Mutating a minibinder against a streptococcal ABC-three component protein

The target was ABC-three component system middle component 7, from Streptococcus: MKLPNKAVSYKKSILPLFPIILEALQNNDYSPRELYIKLYKKIDSITLFTDAVTCLYALKKIDMNENGMLYYVKTN

The starting design was a minibinder of 73 residues: PTPDEELEVLFFRLALAKAGALIERLKAKGAADQFLGRFEYFRRILERGEVTAKTVDELQEFFKELVRFLRQV

This is the structural model for those sequences.
Amino acid sequence: MKLPNKAVSYKKSILPLFPIILEALQNNDYSPRELYIKLYKKIDSITLFTDAVTCLYALKKIDMNENGMLYYVKTN
Amino acid sequence: PTPDEELEVLFFRLALAKAGALIERLKAKGAADQFLGRFEYFRRILERGEVTAKTVDELQEFFKELVRFLRQV
Repeated sequence: MKLPNKAVSYKKSILPLFPIILEALQNNDYSPRELYIKLYKKIDSITLFTDAVTCLYALKKIDMNENGMLYYVKTN
Repeated sequence: PTPDEELEVLFFRLALAKAGALIERLKAKGAADQFLGRFEYFRRILERGEVTAKTVDELQEFFKELVRFLRQV
């Protein structure tokens, strides 16, 4: 049985980025540009990167400070 | 769009979301009115896809202004 190829491929492409982004931000704070530069060899699409960052922000897993630096948010 | 343009839009989107959260805190203190027009200006820029380096800079200054003002009240 084959899953719907297009929908599954999209989700798989963005889902692997979540742990990659979160691990980087656990080690250091980065502006969005600096984070992309740090990770660009692991990223096939800038659009998937921006979607992943936006999703993690909406999920309250990362935030941005007044200087434009992204950081990891620890939940209690 | 180029990677630089995508990164500018990402920054703009996040900064706008943060500015909105700060404005909600200012509303709770009765101090938001002076910022609402400028917030709406930036929100329409993102909605229309009109983000540029200049508007990124303007939004960054607005965000810093909100933070400074909130610190005072």

The site combined a helical surface of the target, including P32, R33, Y36, I46, F49 and Y57, with a stretch of strand and loop running from D63 to G68. The binder laid its first helix across both regions, while its third helix lay beside target N65 and E66.

All structures and effects described here were computed, and none was confirmed by experiment. Each variant was made from the best design so far, called the incumbent, and compared with it.

The first variant, D4->E + K64->H, was predicted to bind about as well as the start, which remained the incumbent. In the first helix, binder D4 had formed a salt bridge with target R33, whereas the longer glutamate only grazed it. In the third, histidine turned a marginal contact with target E66 into a hydrogen bond to its backbone. The two effects may have cancelled, or both may have been small.

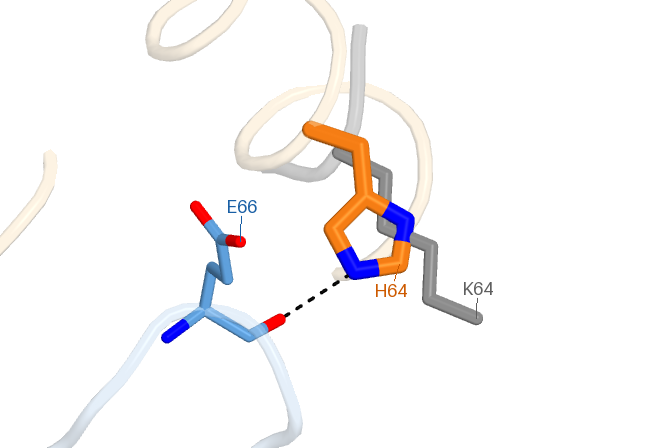
Binder K64->H is shown beside target E66, with the old side chain in gray, the new one in orange and the target in blue. Only one of the repeated predictions is pictured each time, with dashes for its possible hydrogen bonds; only those that persist from model to model count as bonds in the text.

D4->E + R13->D also left predicted binding essentially unchanged and was set aside. Binder E4 made no lasting contact, and the short aspartate at position 13, further along the first helix, lost arginine's hydrogen bond to target T54. Neither polar link appeared essential, perhaps because water competes well for such groups.

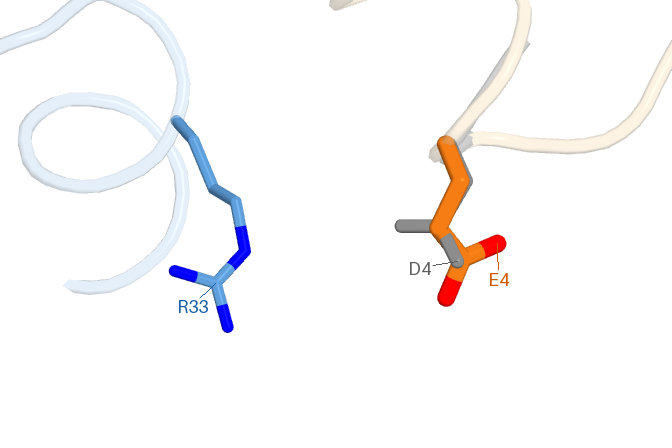
Binder D4->E is shown with target R33.

A21->R was predicted to strengthen binding and became the incumbent. Alanine, late in the first helix, had made no steady contact, but arginine reached target D63 and formed a salt bridge, despite the like charge of target K60 nearby. Binder L14 and K18 also gained hydrogen bonds, while binder A17 and K18 stopped resting against target Y57. The long side chain probably helped by extending the interface.

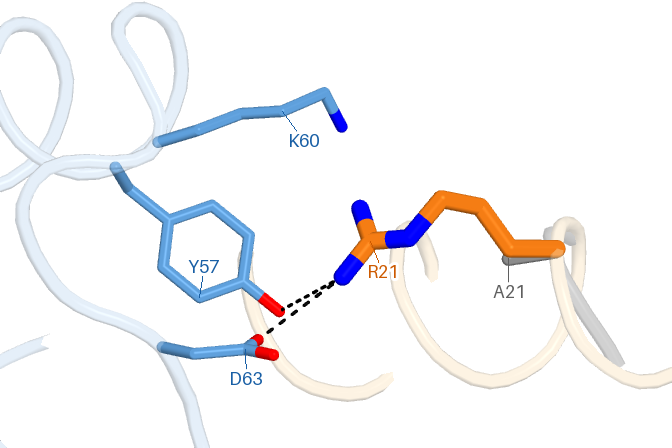
Binder A21->R is shown with target Y57, K60 and D63.

L14->F + R21->F was strongly disfavored by the calculation. In the middle of the first helix, binder L14 had lain against target Y57 and M64, and phenylalanine touched target V53, T54 and L70 as well. The ring at position 21 lost the salt bridge and found no partner. Crowding at 14, the missing charge at 21, or both could have been responsible.

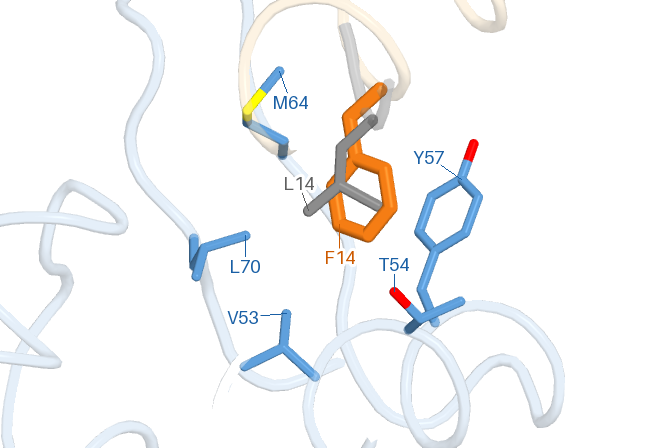
Binder L14->F is shown among target V53, T54, Y57, M64 and L70.

With F11->D + A15->V, both in the first helix, the design was predicted to bind worse. Binder F11 had covered target P32, M64 and G68, whereas aspartate only brushed the first two. Valine made firmer contact with target M64 than alanine had. Placing a charge against a largely nonpolar patch was a plausible cost, although the two mutations were not separated.

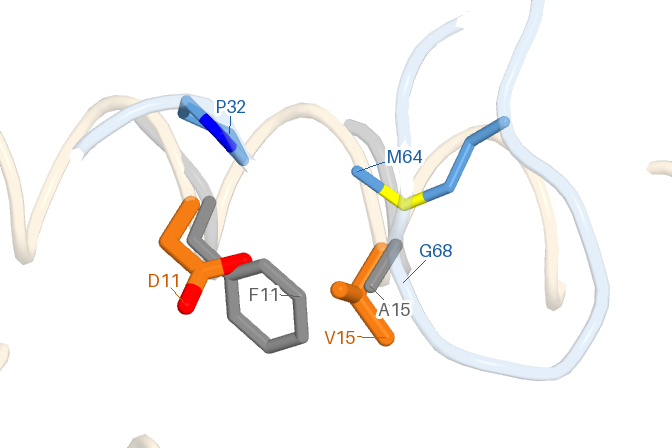
Binder F11->D + A15->V is shown with target P32, M64 and G68.

F63->V, in the third helix, was computed to be favorable and joined R21 in the incumbent. Phenylalanine had leaned on target N65 and E66, and valine scarcely reached the latter. Elsewhere, binder A17, K18 and R21 gained contacts with target Y57, while binder L14 lost its hydrogen bond and R21 its salt bridge. Removing bulk may have let the first helix settle differently, but these mixed changes gave no clear explanation.

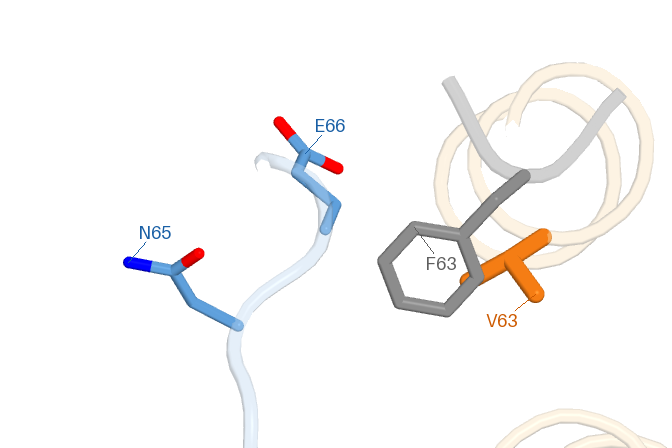
Binder F63->V is shown beside target N65 and E66.

A15->F was computed to be roughly neutral and was not kept. Alanine had hardly reached target M64, while the ring lay against both M64 and G68. Binder K18 also gained contact with that methionine, but binder F11, one helical turn from the mutation, lost it. Neighboring side chains seemed to be trading the same surface.

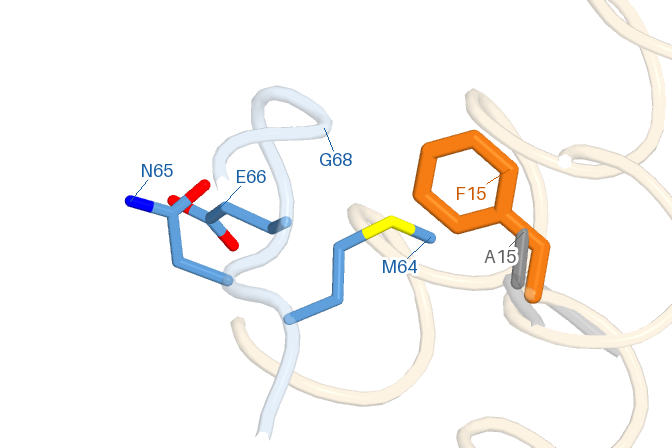
Binder A15->F is shown with target M64, N65, E66 and G68.

L7->R + F11->N was predicted to weaken binding greatly. Binder L7, early in the first helix, had occupied a pocket formed by target R33, Y36, I46 and F49. The variant could not be placed reliably on the target, so its contacts were unknown. An arginine in a mostly hydrophobic pocket, next to another arginine, was a likely problem, though the asparagine may have contributed.

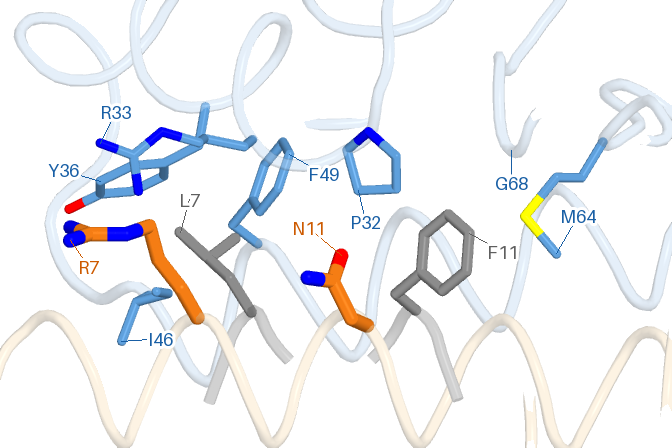
Binder L7->R + F11->N is shown with target P32, R33, Y36, I46, F49, M64 and G68.

The single mutation L7->V was disfavored by the calculation. Valine still touched target R33 and Y36 and picked up P32, but it no longer reached I46 or F49. Being one carbon shorter than leucine, it probably left part of the pocket empty. Its branch close to the backbone also generally suits a helix less well.

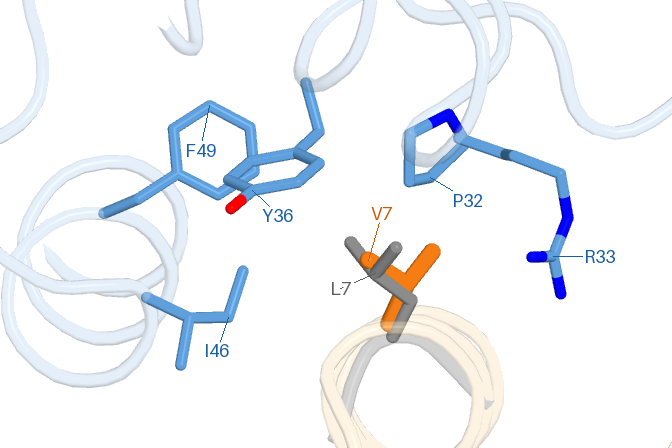
Binder L7->V is shown among target P32, R33, Y36, I46 and F49.

L7->P was computed to be highly unfavorable. Proline kept contact with target R33, Y36 and I46 but lost F49, and the salt bridge between binder D4 and target R33 disappeared. Proline lacks the backbone amide hydrogen used in helical hydrogen bonding, so it may have distorted this turn as well as underfilling the pocket.

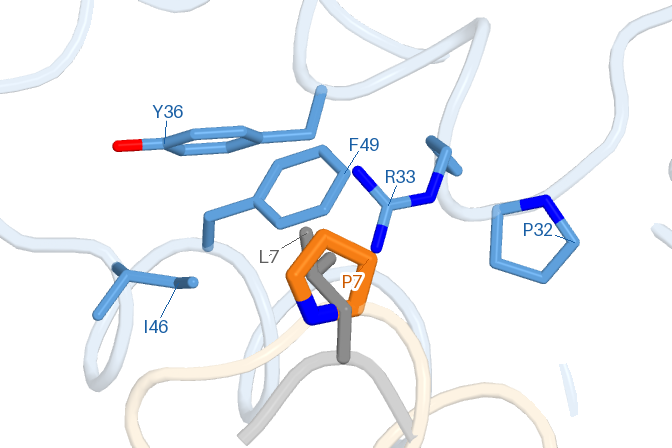
Binder L7->P is shown with target P32, R33, Y36, I46 and F49.

The D4->K + L14->Y variant was predicted to bind far worse. No dependable arrangement of the complex emerged, leaving only the old contacts to reason from. Lysine put a positive charge where aspartate had paired with target R33, and tyrosine put a large ring with a hydroxyl where leucine had met target Y57 and M64. Either could have disrupted the interface.

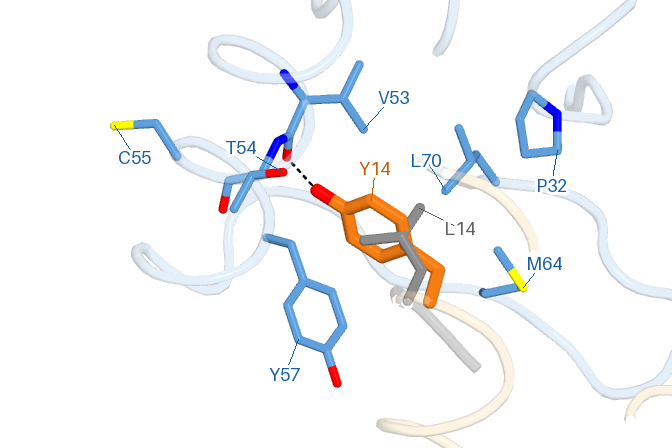
Binder L14->Y is shown with surrounding target residues, including V53, T54, Y57 and M64.

E6->D + R21->L was heavily disfavored by the calculation. Near the start of the first helix, binder E6 had touched target I46 and hydrogen bonded to T47, and the shorter aspartate kept only the first contact. Leucine lost arginine's hold on target Y57 and K60, and binder K18 lost its hydrogen bond to the backbone of target M64. Both ends of the helix gave up polar links, so the cost could not be assigned to one.

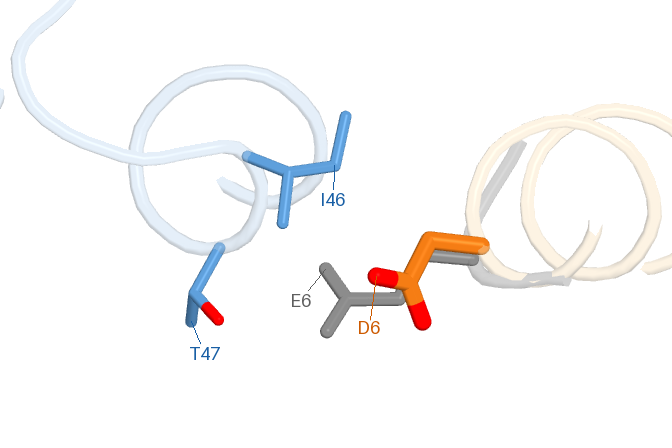
Binder E6->D is shown beside target I46 and T47.

E6->Y + R71->L was predicted to weaken binding. Tyrosine lay against target I46 and T47 without glutamate's hydrogen bond. In the third helix, binder R71 had by then only a faint contact with target E66, and leucine had none that persisted. A rigid ring may have fitted poorly at position 6, or the positive charge at 71 may have been useful even at a distance.

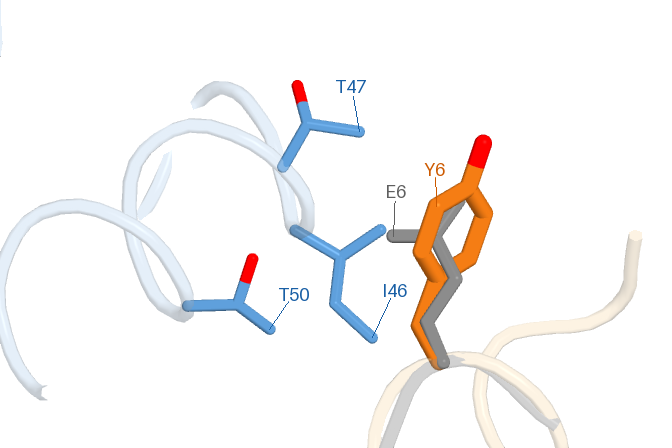
Binder E6->Y is shown with target I46, T47 and T50.

D4->Y was computed to be unfavorable. Tyrosine gave up the salt bridge to target R33 and made no stable contact in return. The earlier glutamate variants had also lost that bridge, with no net penalty, but they had kept the negative charge. This suggested that an acidic group near the target arginine mattered more than an exact pairing.

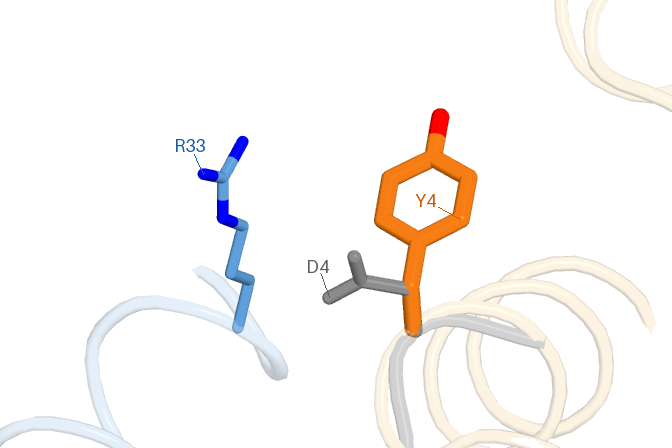
Binder D4->Y is shown beside target R33.

With R21->K, the design was predicted to bind worse. Arginine had rested on target Y57 and K60 and donated a hydrogen bond to the backbone of Y57. Lysine kept none of this, and a renewed salt bridge between binder R71 and target E66 did not compensate. Since the charge was preserved, arginine's reach and flat guanidinium group were probably what counted.

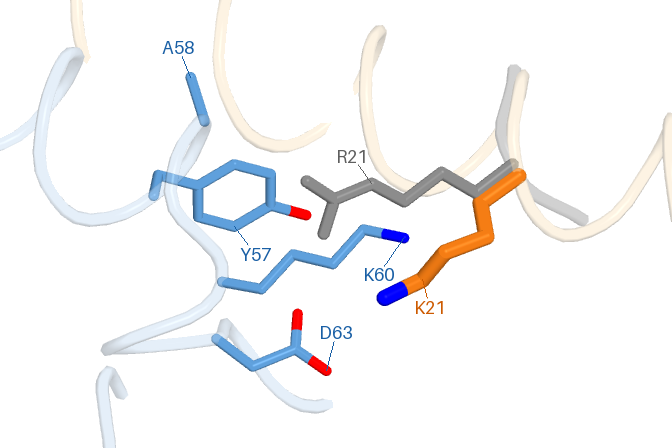
Binder R21->K is shown with target Y57, A58, K60 and D63.

L7->F was predicted to weaken binding sharply. Phenylalanine touched all of leucine's partners, target R33, Y36, I46 and F49, and added P32, so lost contacts did not explain the result. A broad, flat ring may have been the wrong shape for the pocket, since a side chain can touch every wall and still fit badly.

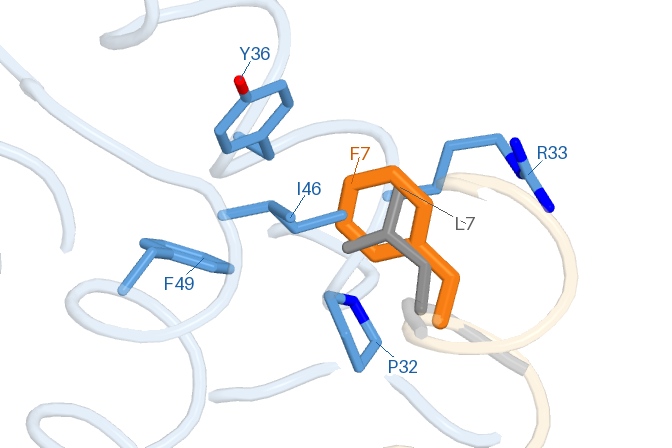
Binder L7->F is shown among target P32, R33, Y36, I46 and F49.

The calculation disfavored L14->V. Valine met target Y57 and M64 just as leucine had, and binder L10 and R13 even gained contacts, so the partners alone gave no reason for the loss. Looser packing by the shorter side chain, or valine's weaker preference for helices, could have accounted for it.

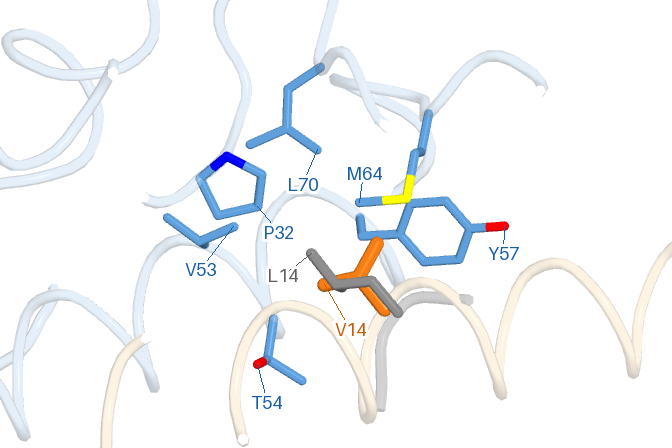
Binder L14->V is shown with target P32, V53, T54, Y57, M64 and L70.

E6->M + F11->Q was predicted to bind better, and both mutations entered the incumbent. Methionine exchanged glutamate's hydrogen bond for flexible packing across target I46 and T47. Glutamine kept contact with target P32 and hydrogen bonded to the backbone of G68, offering a polar group without a charge. Binder L10 also gained contact with target P32, binder L14 regained its backbone hydrogen bond to target Y57, and binder R21 its salt bridge to target D63. Neither mutation was tested alone, so the credit belonged to the pair.

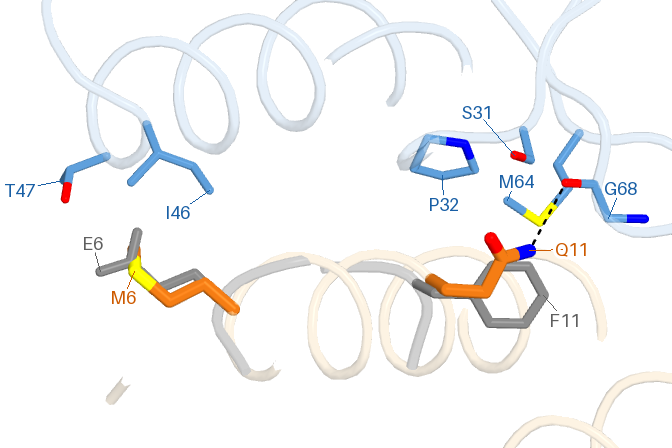
Binder E6->M + F11->Q is shown with target S31, P32, I46, T47, M64 and G68.

L7->W was computed to be very unfavorable. Tryptophan retained leucine's partners and added target P32, but other parts of the interface came away. Binder M6 lost target T47, binder L10 lost target V53, and binder Q60 lost a hydrogen bond to the backbone of target G68. The bulky ring probably propped the two surfaces apart.

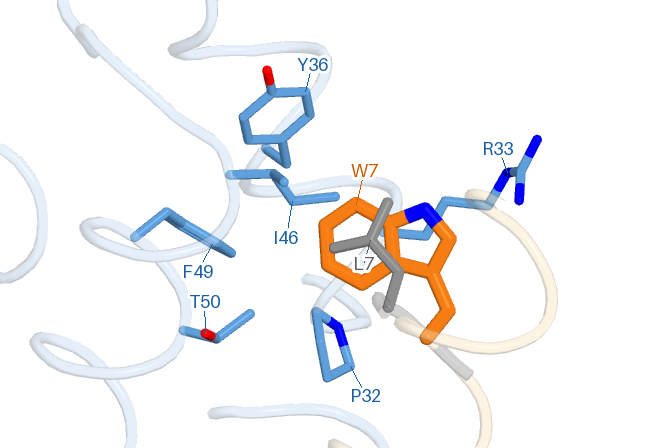
Binder L7->W is shown among target P32, R33, Y36, I46, F49 and T50.

The best design overall carried E6->M + F11->Q + A21->R + F63->V. It was predicted to bind far better than the start, and its interface was modelled with confidence.

Its sequence was: PTPDEMLEVLQFRLALAKAGRLIERLKAKGAADQFLGRFEYFRRILERGEVTAKTVDELQEFVKELVRFLRQV

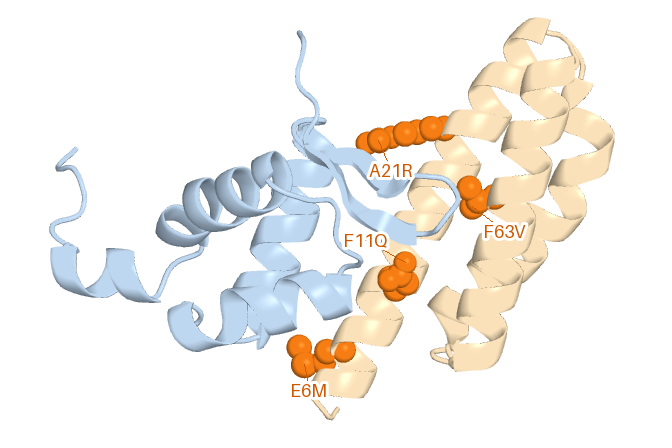
The whole final complex is shown with the target in pale blue, the binder in pale orange and the side chains that differ from the start as orange spheres.

Taken together, the predictions favored a first helix with closely fitted aliphatic side chains. Binder position 7 was best served by leucine in the pocket of target R33, Y36, I46 and F49, where valine, proline and aromatic rings all fared worse. Leucine was also preferred at binder position 14, against target Y57 and M64. Between them, binder L10 covered target P32, T50 and V53, although it was never varied.

Around that core, the predictions favored an acidic residue at binder position 4 near target R33, and arginine over alanine or lysine at position 21 near target Y57 and D63. Methionine at binder position 6 and glutamine at 11 were favored as a pair, as was valine over phenylalanine at position 63 in the third helix. Binder positions 13, 15 and 64 appeared more tolerant. The changes to avoid, by these calculations, were resizing the leucine at 7, shortening the one at 14, and giving up the acid at 4 or the arginine at 21. On the weaker evidence of paired mutations, the predictions also argued against charges at 7 or 11 and aromatic rings at 14.